Nanobody edits against a gammaproteobacterial addiction module protein

The target is an addiction module protein from Gammaproteobacteria, and the chain used here may be a single domain of it.

Target sequence: MKTLENYPIVELKLIYHLLSAQVPLHPELIESELLRDIQSCLLHQAMIEGIEVSTHEAWTEWLIRK

Starting nanobody: QVQLQESGGGLVQAGDSLRLSCAASGRPFSIFAVGWFRQAPGKEREFVAGIVLRWGMTHYADFVKGRFTISRDNVKNTVYLQMNSLKPEDTAVYYCAAKPLMGRLSDEERYDYWGQGTQVTVSS

Predicted structure:
Amino acid sequence: MKTLENYPIVELKLIYHLLSAQVPLHPELIESELLRDIQSCLLHQAMIEGIEVSTHEAWTEWLIRK
Amino acid sequence: QVQLQESGGGLVQAGDSLRLSCAASGRPFSIFAVGWFRQAPGKEREFVAGIVLRWGMTHYADFVKGRFTISRDNVKNTVYLQMNSLKPEDTAVYYCAAKPLMGRLSDEERYDYWGQGTQVTVSS
């Protein structure tokens, strides 16, 4: 079985960005263990890149950056 | 990188109210969720209430029964736990904790950042 590390970060960013934007319309997404794991992977990657993603604006800017 | 500090604990009588505060130092943490947990002597730590800071969604443990309310002030980077109708059974050390915003609020093992705790004591 593939792990999240085997998928391109660009793909994980896109999936997370689009699905997290739907949470107000689909609140059950908050409980998604898949989205939690994707978020954790992306936060780790942002830390490796030296990005401080403590605000929604900084986080969103990083997610949409190639 | 996130530091949490609880305040507002103390000694009160049954039926009284207390408001606990959880202040985050440094950065805004709108990409986090915050939970309150409590631990009485000789018991396991248990979830009390949680809030997803980005959207304000909340979840409460069953024993709360509408007596406690969790809220946030995003300007002050502070989360509050308003505790009304306190009972001796509510006596515990109360901890605030933070995790990334996705995932169940009640899952204690998902919380990466913890405060030192504040004592709440309710006498009869």

The site is mostly helical, with a loop from Ile51 to Thr55. The starting nanobody sets CDR1 against that loop, CDR2 against the hydrophobic target residues Val23, Pro24, Pro27 and Ile30, and CDR3 across the stretch from Ile30 to Leu43. Numbering is sequential along each chain and follows no antibody scheme.

All structures and outcomes here come from computational prediction, and none is measured. Every edit is in the binder, and each candidate is compared with the current lead, the best design up to that point.

The first candidate is W55N, in CDR2, where the tryptophan rests on the target's Val23, Pro24 and Ile30. The edit is predicted to be severely damaging. No reliable binding pose emerges, probably because a small polar amide cannot cover this hydrophobic patch as a broad ring does. The starting design remains the lead.

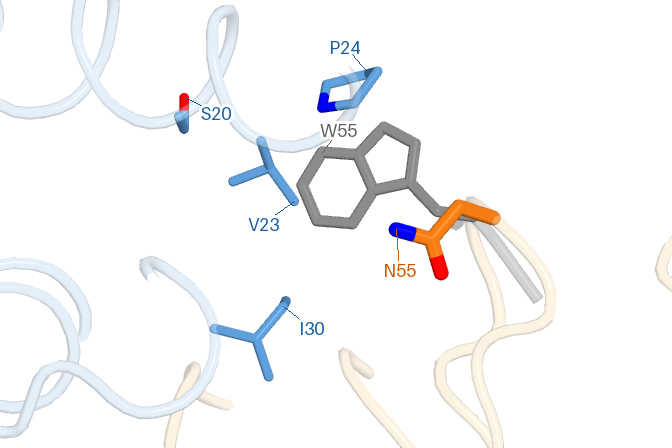
W55N laid onto the earlier design's pose near target Ser20, Val23, Pro24 and Ile30, with the old side chain gray, the new one orange and target residues blue. Each close-up shows one of several predicted models, with close polar atoms joined by dashes; the discussion ignores those that don't recur across predictions.

F29Y adds a hydroxyl to a CDR1 phenylalanine that only grazes the target's Ser54. Predicted affinity increases, and this becomes the current lead. Tyr29 itself just brushes target Val53, but the pose shifts: binder Phe32 gains contact with Ile30, Trp55 with Ser20 and Met57 with Pro24. Meanwhile binder Ser30 loses its hydrogen bond to the His56 backbone, and Ile31 leaves Val53 and Trp59. The benefit seems to come from reseating the nanobody.

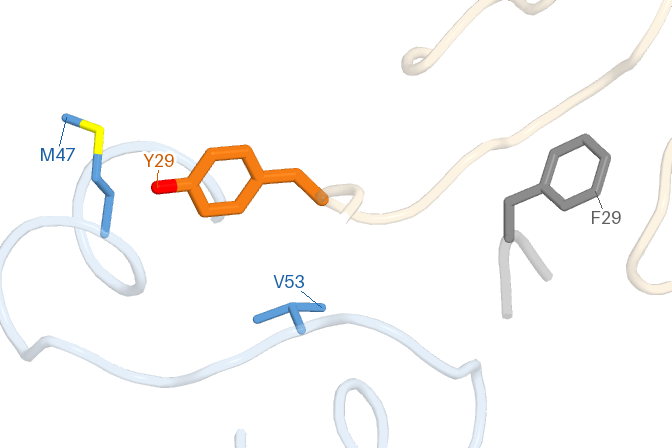
F29Y near target Met47 and Val53, with the old binder laid onto the new pose.

F32V/L101Y/M102L spans CDR1 and CDR3. Binder Phe32 touches target Ile30, and Leu101 lies against Arg36, Gln39 and Ser40. Met102 contacts Ile30, Leu35 and Arg36, while its backbone hydrogen bonds to Gln39. The candidate is a far poorer predicted binder, with no dependable pose, and is dropped. Lost bulk at 32 or added bulk at 101 could be responsible, but this comparison cannot separate the edits.

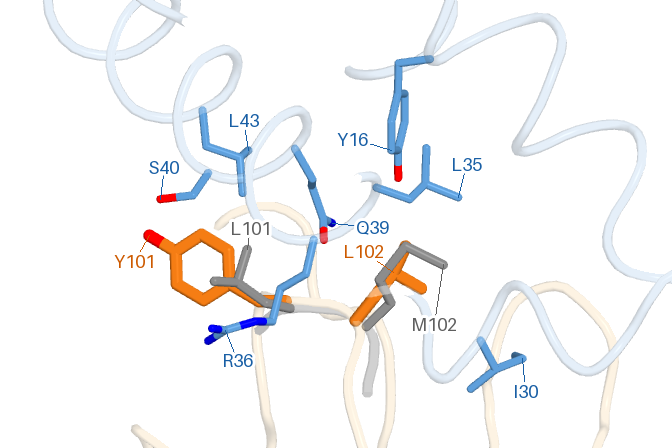
M102L and L101Y among target Ile30, Leu35, Arg36, Gln39, Ser40 and Leu43.

P100L replaces a CDR3 proline that, in the current lead, makes only glancing contact with target Gln39. The edit is predicted to be advantageous and is carried forward alongside F29Y. The backbone of Leu100 now hydrogen bonds to Gln39. Proline has no amide hydrogen and restricts the chain, so removing it plausibly frees the backbone to make this bond.

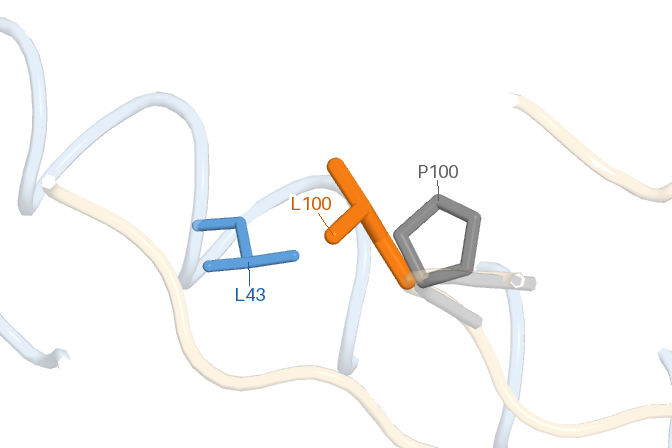
P100L beside target Leu43.

In S30T/F32Y/G103T, binder Ser30 and Gly103 start with backbone-to-backbone hydrogen bonds to target Val53 and Ile30, respectively, and Phe32 leans on Ile30. Predicted affinity decreases sharply, and the lead stands. No trustworthy pose is found. Branched threonines may crowd places where backbones approach closely, and a hydroxyl may sit badly against Ile30, but no single edit can be blamed.

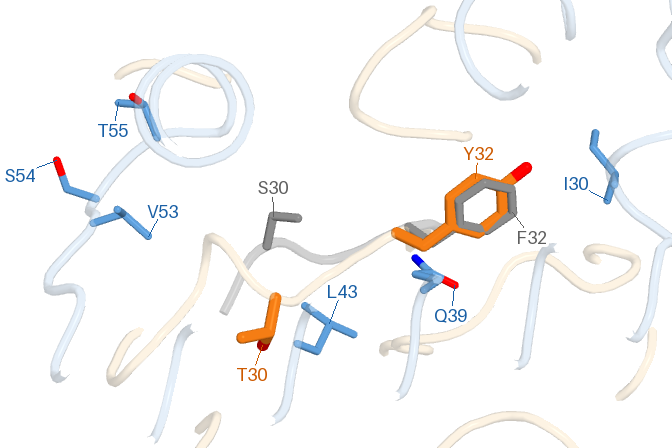
S30T and F32Y with target Ile30, Gln39, Leu43 and Val53 to Thr55.

Y29F takes the hydroxyl off Tyr29, which by now lies against target Met47 and Val53. This is a poorer predicted binder, so tyrosine stays. Phe29 holds no steady contact and the pose moves. Binder Pro28 picks up Val53, and Ile31 picks up Gln39 and Trp59, but the hydrogen bonds from Ser30 to Val53 and Leu100 to Gln39 disappear, as does Phe32's contact with Ile30. Tyrosine appears to help hold the arrangement in which those interactions form.

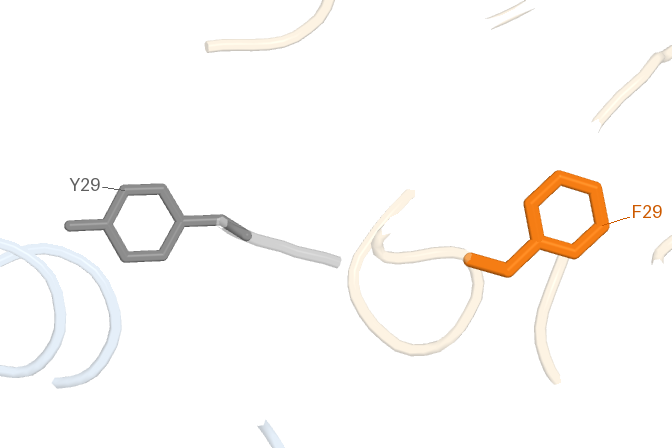
Y29F with the old binder laid onto the new pose and no target residue close enough to draw.

R54L/M102K/R110W alters CDR2 and CDR3. Binder Arg54 hydrogen bonds to target Ser20 and His56 and also lies against the histidine. Met102 sits among Ile30, Leu35 and Arg36 with its backbone bonded to Gln39, and Arg110 forms a salt bridge with Glu33 close to the like-charged Arg36. The combination is predicted to be highly damaging and is set aside. It yields no credible pose. Putting lysine into a largely hydrophobic spot beside Arg36 is one possible cause, and removing the arginines' polar interactions is another.

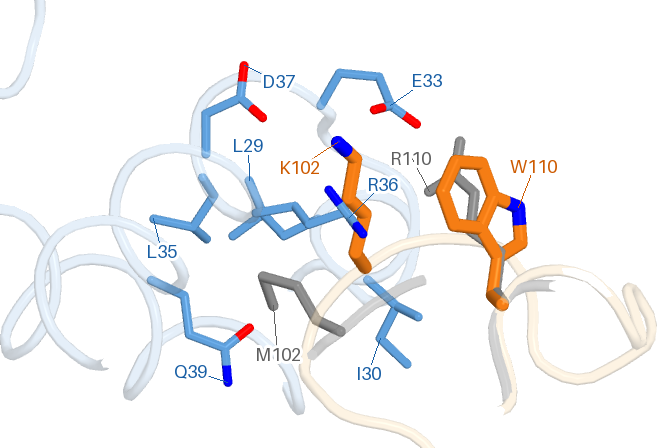
M102K and R110W laid onto the earlier design's pose near target Ile30, Glu33, Leu35, Arg36 and Gln39.

P28T changes a CDR1 proline that rests on target Glu52 and shares a backbone hydrogen bond with Val53. Predicted affinity decreases, and proline is kept. Thr28 merely skims Ser54. The binder also loses Tyr29's contact with Met47 and the hydrogen bonds from Ser30 to Val53 and Arg54 to His56. Proline's rigidity may help shape CDR1 to fit the target loop.

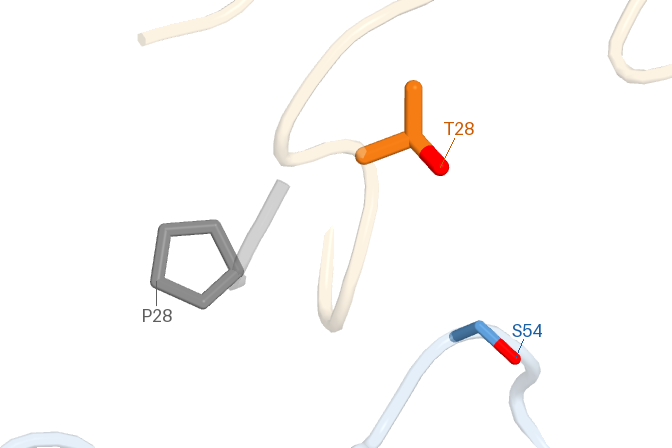
P28T near target Ser54, with the old binder laid onto the new pose.

R110E reverses the charge of the CDR3 arginine that pairs with target Glu33 and sits near Arg36. The edit is predicted to be tolerated, with essentially no change, and the lead keeps arginine. Glu110 forms a salt bridge with Arg36 instead, while binder Ser30 loses its backbone bond to Val53. With both charges on offer here, the swap probably trades one partner for another.

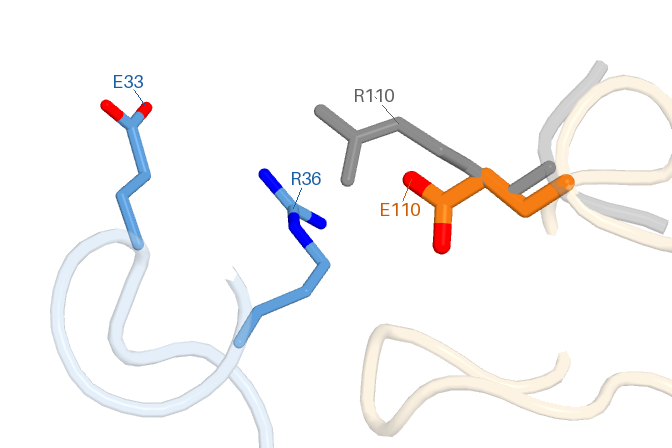
R110E with target Glu33 and Arg36.

R27Y/W55F/M102L touches every CDR. Binder Arg27 has only a faint contact with target Glu52, and Trp55 covers Ser20, Val23 and Pro24. Met102 contacts Ile30, Leu35 and Arg36 and bonds to Gln39 through its backbone. The result is a better predicted binder, and all three edits enter the current lead. Tyr27 grazes Ser54, and Phe55 settles on Ala21, Val23 and Pro24. Leu102 keeps methionine's interactions and also presses against Gln39. A closer hydrophobic fit may contribute, though the credit cannot be divided from this candidate alone.

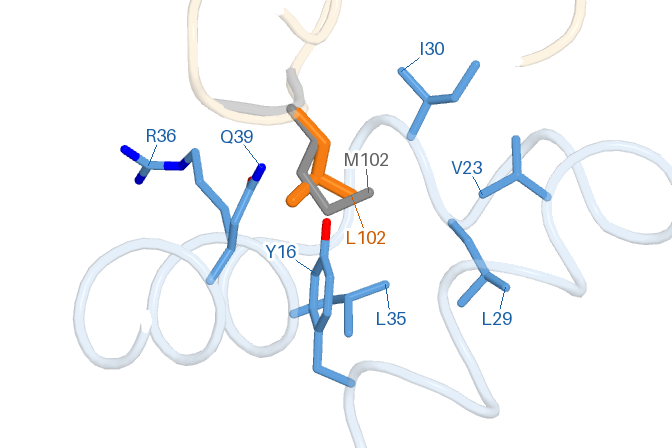
M102L among target Tyr16, Val23, Leu29, Ile30, Leu35, Arg36 and Gln39.

Y29F is tried in this new background, where Tyr29 contacts target Leu43, Met47 and Val53. Predicted affinity decreases steeply, so tyrosine is retained. Phe29 still touches Leu43 and Val53 but misses Met47, and binder Pro28 loses a backbone hydrogen bond to Ser54. No hydrogen bond is evident for the tyrosine hydroxyl, so its value may lie in extra reach and in positioning the loop.

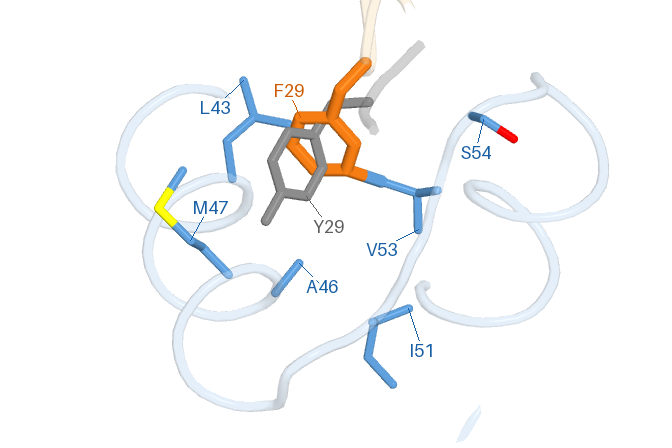
Y29F with target Leu43, Ala46, Met47, Ile51, Val53 and Ser54.

R54L, on its own, removes the arginine that hydrogen bonds to target Ser20 and His56 and lies against Ala21 and His56. It is predicted to be damaging and is not adopted. Leu54 keeps only the packing against His56. Leucine can mimic part of arginine's aliphatic stem, but the missing hydrogen-bonding tip likely matters.

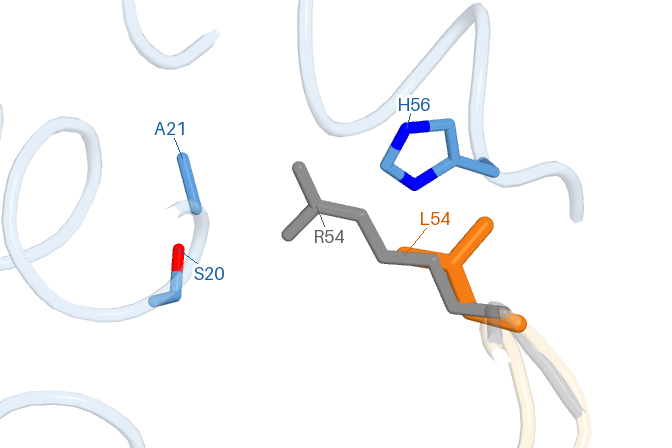
R54L beside target Ser20, Ala21 and His56.

P28T/R54F/M57I edits CDR1 and CDR2. Binder Pro28 touches target Glu52 and pairs with the backbones of Val53 and Ser54. Arg54 engages Ser20, Ala21 and His56, and Met57 spreads over Val23, Pro24 and Pro27. This candidate is a poorer predicted binder and leaves the lead unchanged. Thr28 preserves proline's contacts this time, Phe54 touches His56 without hydrogen bonding, and Ile57 trades the target prolines for Ile30. Binder Leu102 gains Tyr16, while Phe55 loses Ala21. The lost bonds at 54 are a reasonable suspect given R54L, but the other edits may contribute.

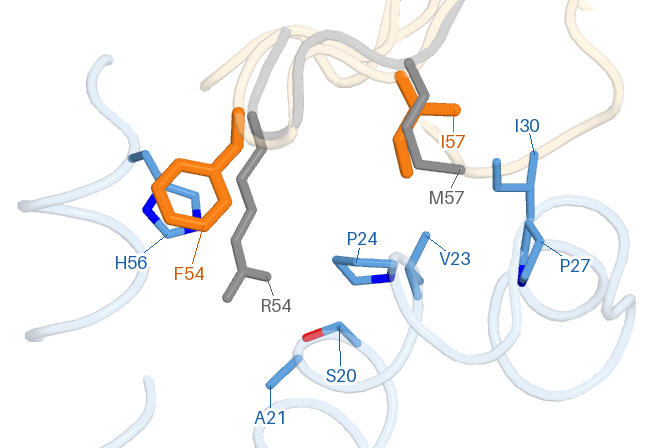
M57I and R54F with target Ser20, Ala21, Val23, Pro24, Pro27, Ile30 and His56.

L101F enlarges the CDR3 leucine lying on target Arg36, Gln39 and Ser40. The edit is predicted to be strongly damaging, and leucine stays. Phe101 keeps those contacts and adds Leu43, while binder Met57 loses Pro24. The contacts do not explain so large a drop. A rigid ring may fit poorly against this helix, which would also be consistent with the earlier candidate containing L101Y.

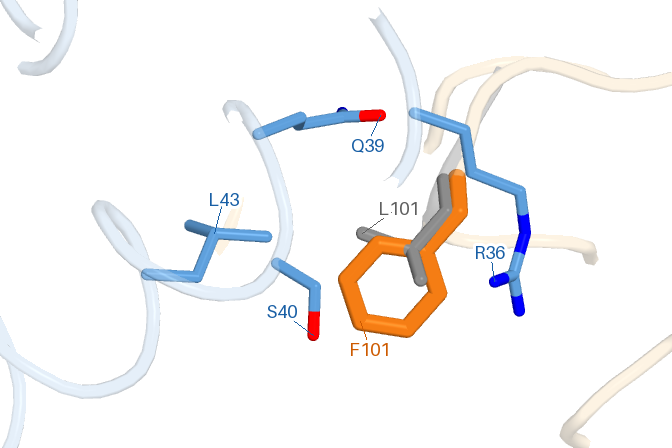
L101F against target Arg36, Gln39, Ser40 and Leu43.

L102M restores methionine where leucine contacts target Ile30, Leu35, Arg36 and Gln39. Predicted affinity is about the same, and the lead keeps leucine. Met102 gives up the packing on Gln39 but retains the backbone hydrogen bond to it and the other contacts. Either hydrophobic side chain seems adequate, which suggests that the earlier gain from R27Y/W55F/M102L came from R27Y, W55F or both.

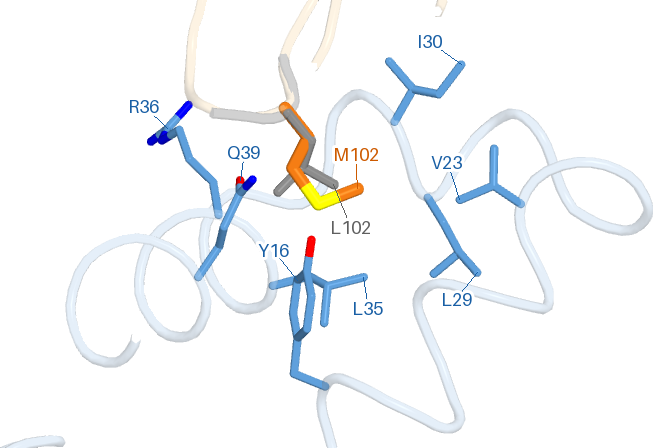
L102M among target Tyr16, Val23, Leu29, Ile30, Leu35, Arg36 and Gln39.

R54E puts an acid in place of the arginine that reaches target Ser20, Ala21 and His56. Predicted affinity decreases, so arginine remains. Glu54 touches His56 but makes neither hydrogen bond. Binder Met57 gains Ile30, while Tyr29 loses Met47 and Phe55 loses Ala21. Together with leucine and phenylalanine, this suggests that polarity alone is not enough and that the position needs arginine's length and hydrogen bond donors.

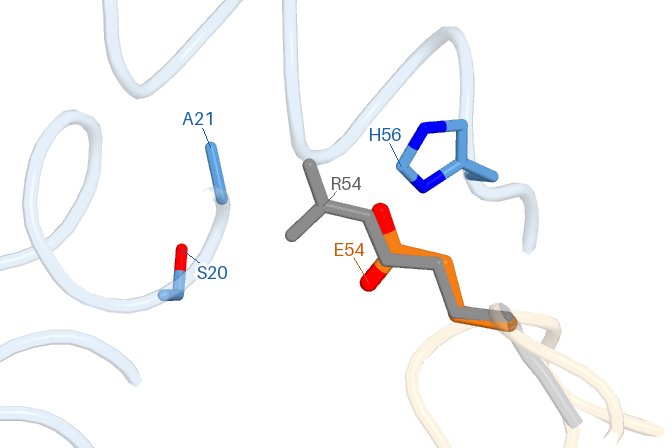
R54E beside target Ser20, Ala21 and His56.

Y29L substitutes an aliphatic side chain for the tyrosine resting on target Leu43, Met47 and Val53. It is a much poorer predicted binder and is discarded. Leu29 makes no consistent contact, binder Pro28 loses its backbone bond to Ser54, and Met57 loses Pro24. Like phenylalanine, leucine is hydrophobic but is probably too short to span this patch and steady CDR1.

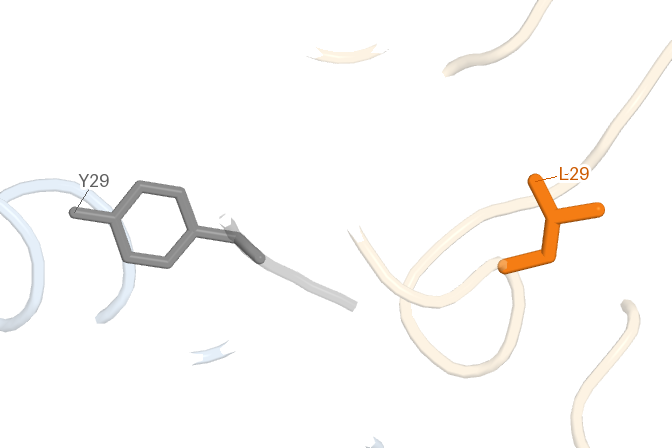
Y29L with the old binder laid onto the new pose and no target residue near enough to draw.

The best design overall carries R27Y/F29Y/W55F/P100L/M102L. It is a far better predicted binder than the starting nanobody, and its interface is modelled with confidence.

Final sequence: QVQLQESGGGLVQAGDSLRLSCAASGYPYSIFAVGWFRQAPGKEREFVAGIVLRFGMTHYADFVKGRFTISRDNVKNTVYLQMNSLKPEDTAVYYCAAKLLLGRLSDEERYDYWGQGTQVTVSS

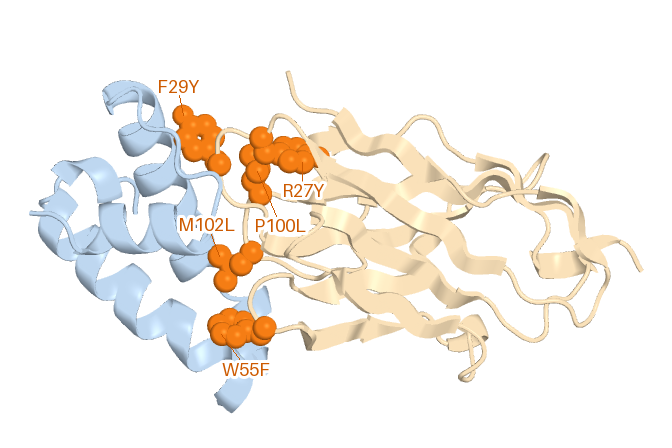
The whole final complex, with the target pale blue, the binder pale orange and side chains that differ from the start as orange spheres.

In CDR1, the predictions favor tyrosine at 29, reaching across target Leu43, Met47 and Val53, and disfavor phenylalanine or leucine there. They favor proline at 28 over threonine, with the backbones of Pro28 and Ser30 pairing with the target loop. In CDR2, they favor arginine at 54 for hydrogen bonds to Ser20 and His56, over hydrophobic or acidic replacements. At 55 they favor an aromatic ring over Val23 and Pro24, and asparagine is to be avoided.

In CDR3, the predictions favor leucine over proline at 100, with its backbone bonded to target Gln39, and leucine over an aromatic residue at 101. Position 102 accepts leucine or methionine against Ile30 and Leu35, and 110 accepts either arginine or glutamate. Binder Phe32 and Gly103 on target Ile30, Met57 on the Val23 patch, and Arg104 in its salt bridge with Glu31 complete the modelled interface. None of these is edited alone, so they are sensible to keep, though their individual importance is unknown.